Scientist: The target is a Pseudomonadota protein with an antitoxin Xre/MbcA/ParS-like toxin-binding domain: MSASNASPEQLLLRTQKVMNALDDWGLTGEQILAVLDFPSTERSRHLARYRKDTPFPDDEKVICRVTFLLGIIDALRTTYPRNLQMGARWMAEPHIRLKNRCPLQAMLEDGEQGVVAVLSELDCAYAWELSGSKIN

The starting binder is a nanobody, numbered sequentially along its chain: DVQLVESGGGLVQPGGSLRLSCAASGDISSFNIMGWYRQAPGKQRELVATITRNGITDYADSVKGRFTISRDNAKNTVYLQMNSLRPEDTAVYYCNAFRSSADRPAAHYWGQGTLVTVSS

The two are predicted to dock like this:
Amino acid sequence: MSASNASPEQLLLRTQKVMNALDDWGLTGEQILAVLDFPSTERSRHLARYRKDTPFPDDEKVICRVTFLLGIIDALRTTYPRNLQMGARWMAEPHIRLKNRCPLQAMLEDGEQGVVAVLSELDCAYAWELSGSKIN
Amino acid sequence: DVQLVESGGGLVQPGGSLRLSCAASGDISSFNIMGWYRQAPGKQRELVATITRNGITDYADSVKGRFTISRDNAKNTVYLQMNSLRPEDTAVYYCNAFRSSADRPAAHYWGQGTLVTVSS
């Protein structure tokens, strides 16, 4: 079996998973284009196809962002397995290690570095939840 | 700010059906995720069902196949159709709306609740 045999259905499911998460987090179409690192020629009104029946383009920048975003989505599901709203809330609340910005703002302002910082913060948040530790 | 008003609760026999409505004073398309929670006496509030702005639904295991969440953006209303009701479904049911964005703090809005009693 070859990894090159990933089905179009699998690629579409990944696309839909990312689009649904970005929408659940409350990003606008312009913000979605920015987070996915789409070229400036892409229009926000064309994003609807990625919610329906079209995989993301085979573009190196977009693939990289999708990979990181899938990591964030999976980490949120691990941290908040029973409540989709809690994961979305976490993405929209300010965090000290992100300069008191929410994860969404960090990703929009800092590009790939912002996405990596959000992943790092989620690893820290998960460890915190497991330990039950208290600061102070 | 946004007000959520639940209606449709009441007394029903086991196996019966009820339809809950949640009318919003503002545009529900501004909320990323809307849903229904319930709280039975002496128990923690629990998530029952959610519906996203894109129409993606999710359900607690205890209600799958019996409850259906839906939304009507033109009427600014979210519904919970409850079928095959059981005494264990007795609770106060709360509508919830969640808004997040990169530009504003996240917000939850809650209705006052509507009582559903399933009596044997």

Where does it sit?

Colleague: On a mostly helical surface. The target's Asp23 and Asp24 meet CDR1 and CDR2, its stretch from Gln85 to Ala92 faces CDR3, and its Leu104 lies by that loop's tip. All structures and binding effects here are a model's presumably reasonable guesses, not measurements.

Scientist: With that binder as the template, what does Thr52Ile/Asp58Glu do?

Colleague: Predicted affinity falls sharply. In CDR2, Thr52 rests against the target's Asp24, while Asp58 only grazes its Arg77. The variant has no reliable pose. Isoleucine may be an oily, awkward neighbor for a carboxylate, but this pair cannot separate the changes.

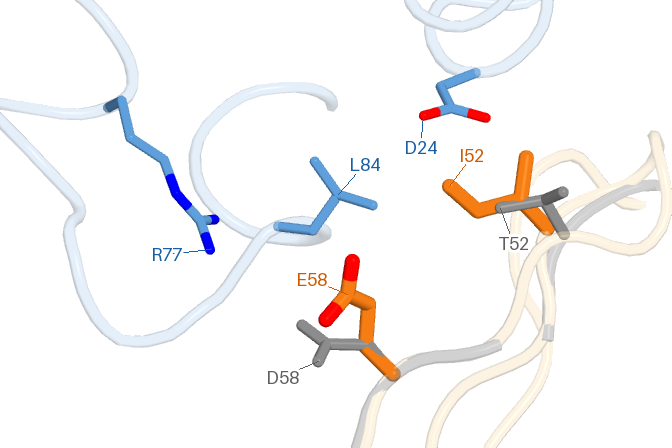
Thr52Ile/Asp58Glu on the template's pose near target Asp24, Arg77 and Leu84, with old side chains gray, new ones orange and target residues blue. Dashes in these pictures mark polar contacts in a single prediction; only those that persist from model to model count as bonds in the text.

Scientist: What about Ser101Gly/Arg104Ile in CDR3?

Colleague: That is expected to hurt badly. Ser101 brushes the target's Trp25, Gly26, Ala92 and Leu104, and the binder's Arg104 has no lasting contact, yet the variant cannot be placed confidently. Such faint contacts don't explain it; perhaps the loop loses its shape.

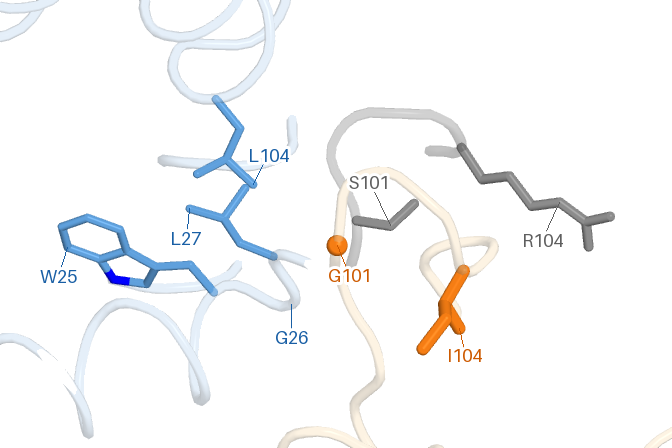
Ser101Gly/Arg104Ile on the template's pose, with target Trp25, Gly26, Leu27 and Leu104.

Scientist: And Asn32Tyr/Asp103Arg?

Colleague: The predicted effect is strongly negative. Asn32 in CDR1 hydrogen-bonds to the backbone of the target's Asp23 and Asp24, and Asp103 in CDR3 to its Gln31. Both short polar side chains become bulky ones, and no dependable pose remains. Either could be responsible.

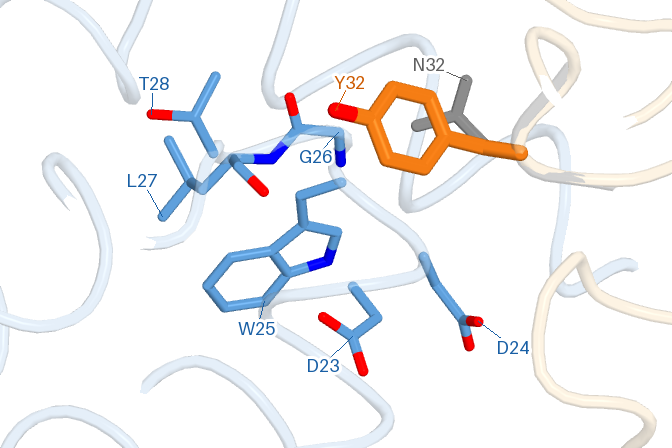
Asn32Tyr on the template's pose, beside target residues Asp23 through Thr28.

Scientist: How does Asp58Gly/Ser101Asp fare?

Colleague: Predicted affinity drops steeply. Both original residues touch the target only lightly, and the variant's placement is uncertain. Glycine removes an acid near the target's Arg77, while aspartate could put a charge near its Trp25 and Leu104. Both are plausible costs.

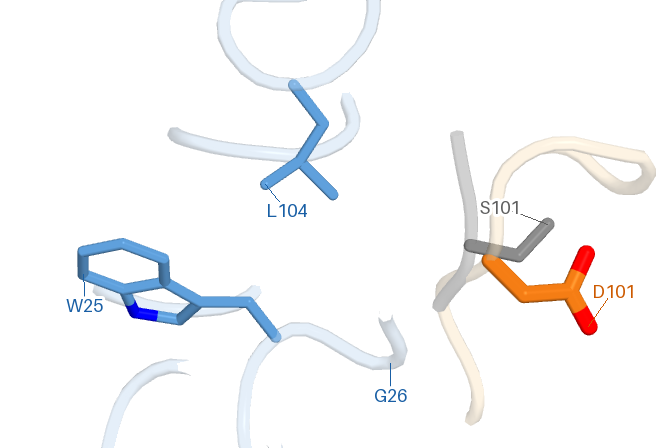
Ser101Asp on the template's pose, with target Trp25, Gly26 and Leu104.

Scientist: What happens with Arg53Gly/Asn96Lys?

Colleague: It is expected to hurt a great deal. Arg53 in CDR2 just skims the target's Asp23 and Gly26, but Asn96 in CDR3 hydrogen-bonds to its Gln85. No convincing complex emerges. Lysine may be too long to replace that amide, though glycine could also loosen CDR2.

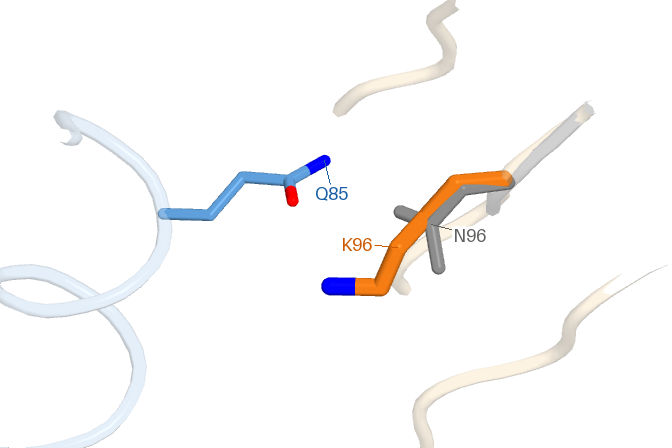
Asn96Lys on the template's pose, next to target Gln85.

Scientist: And Ser100Leu alone?

Colleague: A large negative effect is predicted. Ser100 in CDR3 hydrogen-bonds to the backbone of the target's Trp25, and with leucine the pose becomes unreliable. The position may need a hydroxyl, a small side chain, or both.

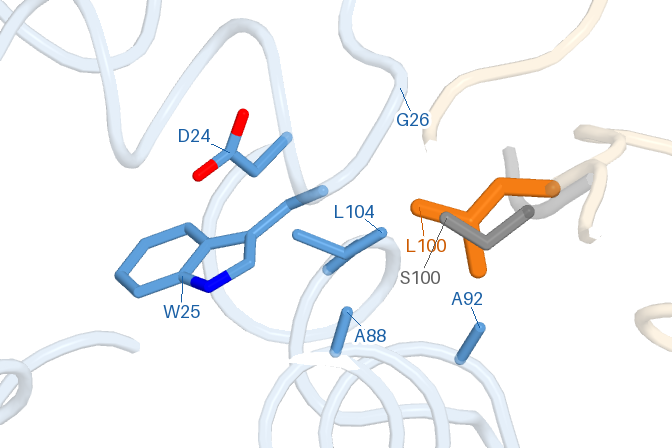
Ser100Leu on the template's pose, among target Asp24, Trp25, Gly26, Ala88, Ala92 and Leu104.

Scientist: What does Asn32Arg/His108Lys do?

Colleague: Predicted affinity falls a long way, and the variant finds no settled pose. Arginine might seem suited to the target's Asp23 and Asp24, but Asn32 bonds to their backbone, which probably demands a short reach. Lysine also replaces the CDR3 histidine lying against the target's Gln85, so the cause is ambiguous.

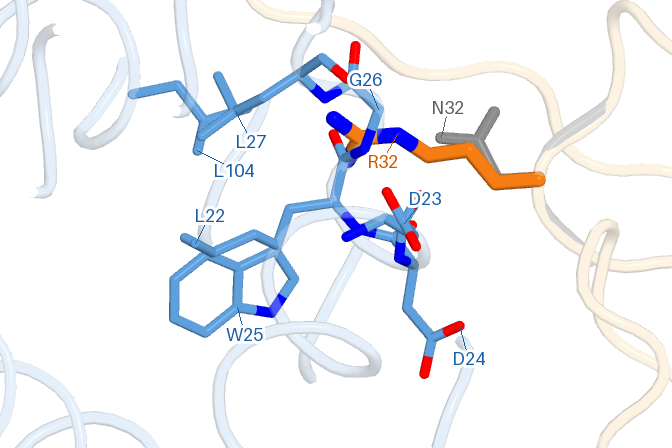
Asn32Arg on the template's pose, with target Leu22 through Leu27 and Leu104.

Scientist: What about Asp58Glu/Ala102Pro?

Colleague: This is expected to help, and it becomes the template. Glu58, one carbon longer than aspartate, forms a salt bridge with the target's Arg77. In CDR3, Ala102 lay against the target's Leu104; proline also reaches its Leu27 and Leu108, and hydrogen-bonds through the backbone to its Gln105. The binder's Ala106 now meets the target's Arg89, while Ser100 and Asp103 lose their hydrogen bonds. Since Glu58 is acceptable here, Thr52Ile looks the likelier problem in the earlier pair.

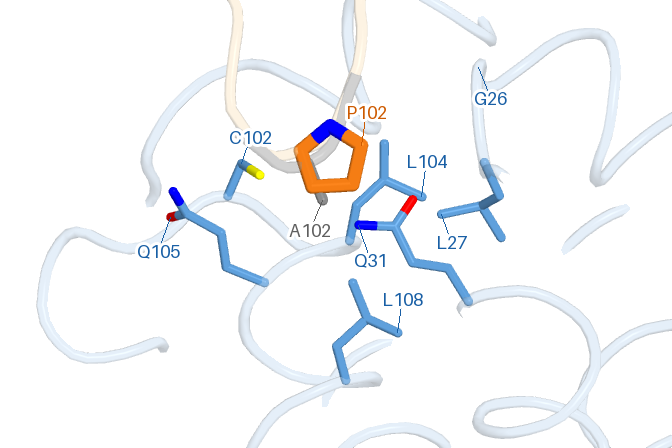
Ala102Pro, with target Gly26, Leu27, Gln31, Cys102, Leu104, Gln105 and Leu108.

Scientist: On that template, what does Phe98Val do?

Colleague: The predicted effect is heavily negative. Phe98 in CDR3 lies across the target's Gln85, Ala88 and Arg89. With valine, the binder adopts a different pose, and this residue touches the target's Val116 instead. The broad ring seems to anchor the binder in a way a small branched side chain cannot.

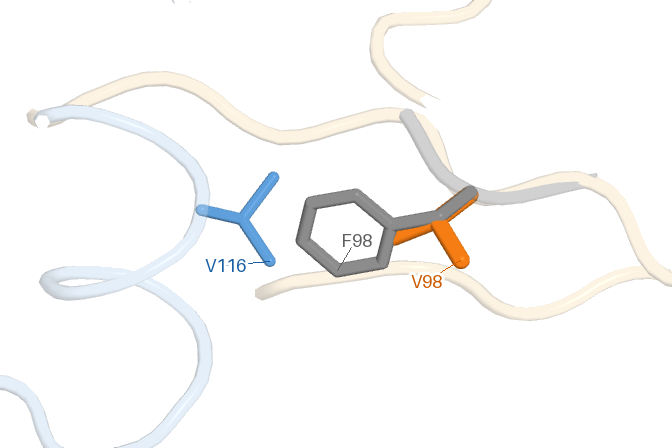
Phe98Val near target Val116, with the template binder laid onto the new pose.

Scientist: And Asn54Gln/Ile56Leu in CDR2?

Colleague: Predicted affinity is much lower. Asn54 hydrogen-bonds to the target's Asn20 and Asp23; glutamine still touches Asp23 but makes neither bond. Leu56 rests on the target's Asn20 as isoleucine did, and the binder's Ile33 loses a backbone hydrogen bond to the target's Gln85. The longer amide probably overshoots its partners, although leucine may contribute.

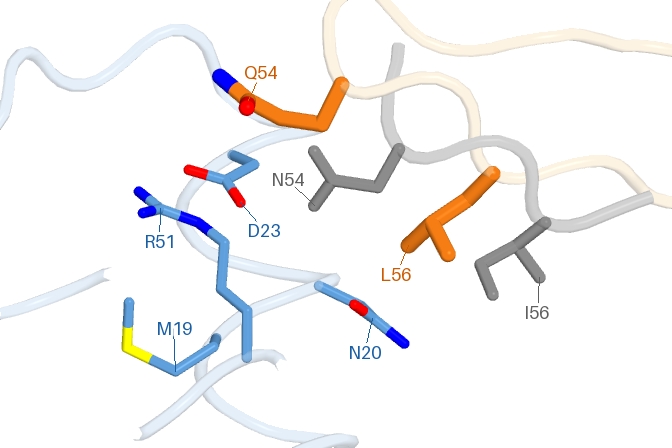
Asn54Gln/Ile56Leu, with target Met19, Asn20, Asp23 and Arg51.

Scientist: How does Asn32Leu fare?

Colleague: It is expected to hurt severely. In this template, Asn32 nestles against the target's Asp24 and hydrogen-bonds to its backbone. Leucine is similar in size but cannot make that bond, and the pose is no longer trustworthy. Together with the tyrosine and arginine variants, this suggests a need for a compact polar group.

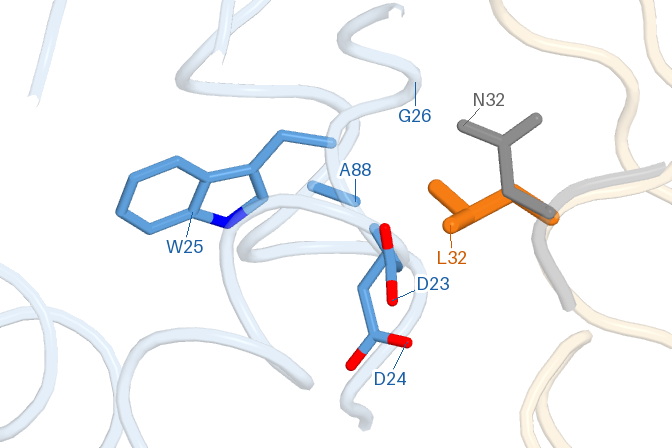
Asn32Leu on the template's pose, with target Asp23 through Gly26 and Ala88.

Scientist: What about Ile33Leu/Phe98Arg?

Colleague: Predicted affinity plunges. Ile33 in CDR1 sits against the target's Leu84 and Gln85, and Phe98 covers the neighboring helix surface. The variant has no credible placement. Arginine would trade the ring for a positive charge beside the target's Arg89, but leucine's different branching could matter too.

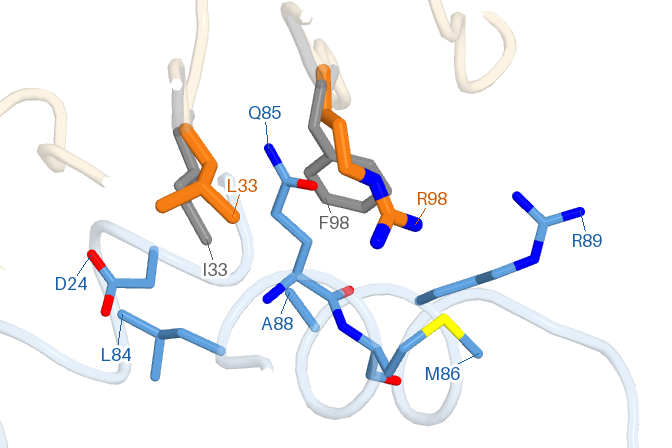
Ile33Leu/Phe98Arg on the template's pose, with target Asp24, Leu84, Gln85, Met86, Ala88 and Arg89.

Scientist: And Ala106Pro?

Colleague: The predicted effect is positive, so this variant becomes the template. Ala106 touched the target's Arg89; proline extends that to its Ala92 and Glu93, and the binder's Ser101 settles against the target's Gly26. The ring likely fills space along the helix while stiffening CDR3.

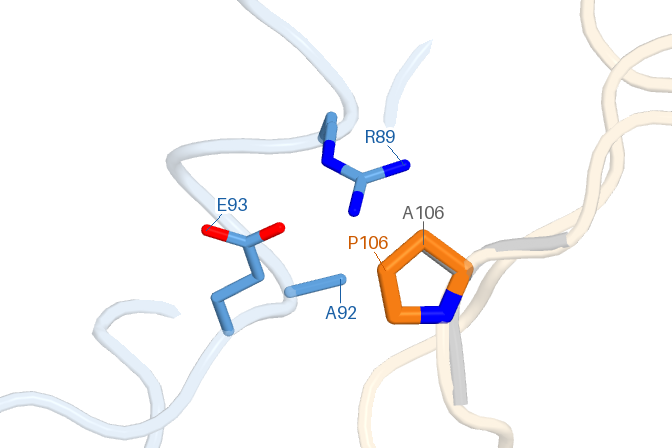
Ala106Pro, with target Arg89, Ala92 and Glu93.

Scientist: What does reverting with Pro102Ala do?

Colleague: Predicted affinity is essentially unchanged, and the template keeps proline. Alanine gives up the target's Leu27 and Leu108 but retains the Leu104 contact and the backbone bond to Gln105. The extra packing seems dispensable here, which hints that Glu58 drove the earlier gain, though Pro106 could be compensating.

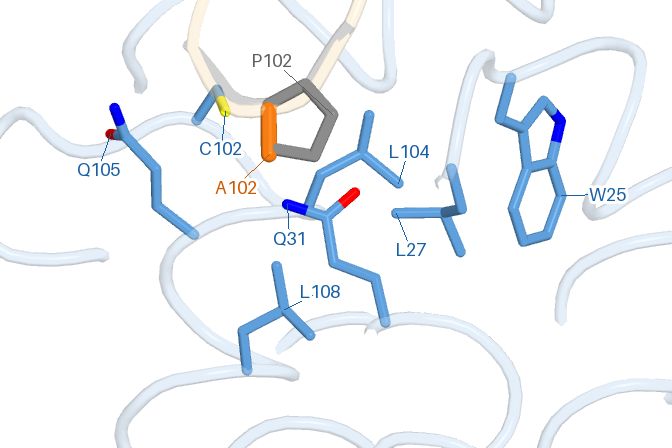
Pro102Ala, with target Trp25, Leu27, Gln31, Cys102, Leu104, Gln105 and Leu108.

Scientist: And Ser100Ala?

Colleague: That is expected to hurt substantially. In this template, Ser100 only grazes the target's Trp25, Gly26, Ala88 and Ala92, and alanine keeps all but Ala88. The contacts don't account for so large a loss. Because smaller alanine and larger leucine both fare poorly, the hydroxyl itself may matter, perhaps by shaping the loop.

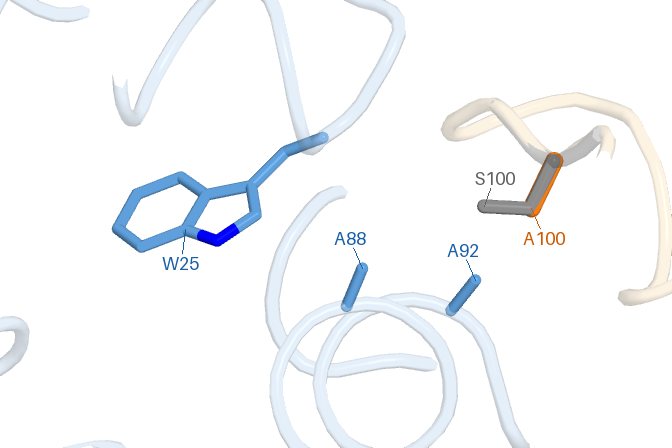
Ser100Ala, with target Trp25, Ala88 and Ala92.

Scientist: Which design comes out best overall?

Colleague: The one carrying Asp58Glu/Ala102Pro/Ala106Pro, with a confidently modelled interface and predicted affinity far above the start: DVQLVESGGGLVQPGGSLRLSCAASGDISSFNIMGWYRQAPGKQRELVATITRNGITEYADSVKGRFTISRDNAKNTVYLQMNSLRPEDTAVYYCNAFRSSPDRPPAHYWGQGTLVTVSS

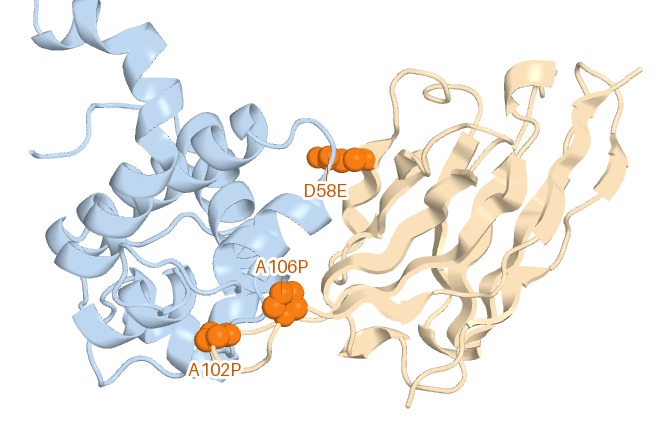
The final complex, with the target pale blue, the binder pale orange and side chains that differ from the start as orange spheres.

Scientist: So what does this target want from a binder?

Colleague: The predictions favor short polar side chains along the target's Asn20, Asp23 and Asp24, supplied by the binder's Asn32, Thr52 and Asn54. They favor enclosing the target's Gln85, with hydrogen bonds from the binder's Tyr37 and Asn96 and packing from Ile33, His108 and the ring of Phe98. Acids suit the target's arginines: Glu58 reaches Arg77, and the framework's Asp61 pairs with Arg82. In CDR3, the predictions favor serine at 100 and proline at 106, while 102 accepts proline or alanine.

They disfavor leucine at binder position 32, leucine or alanine at 100, and valine at 98. Longer or bulkier side chains at 52, 54 and 96 also look risky, although that evidence comes only from paired changes.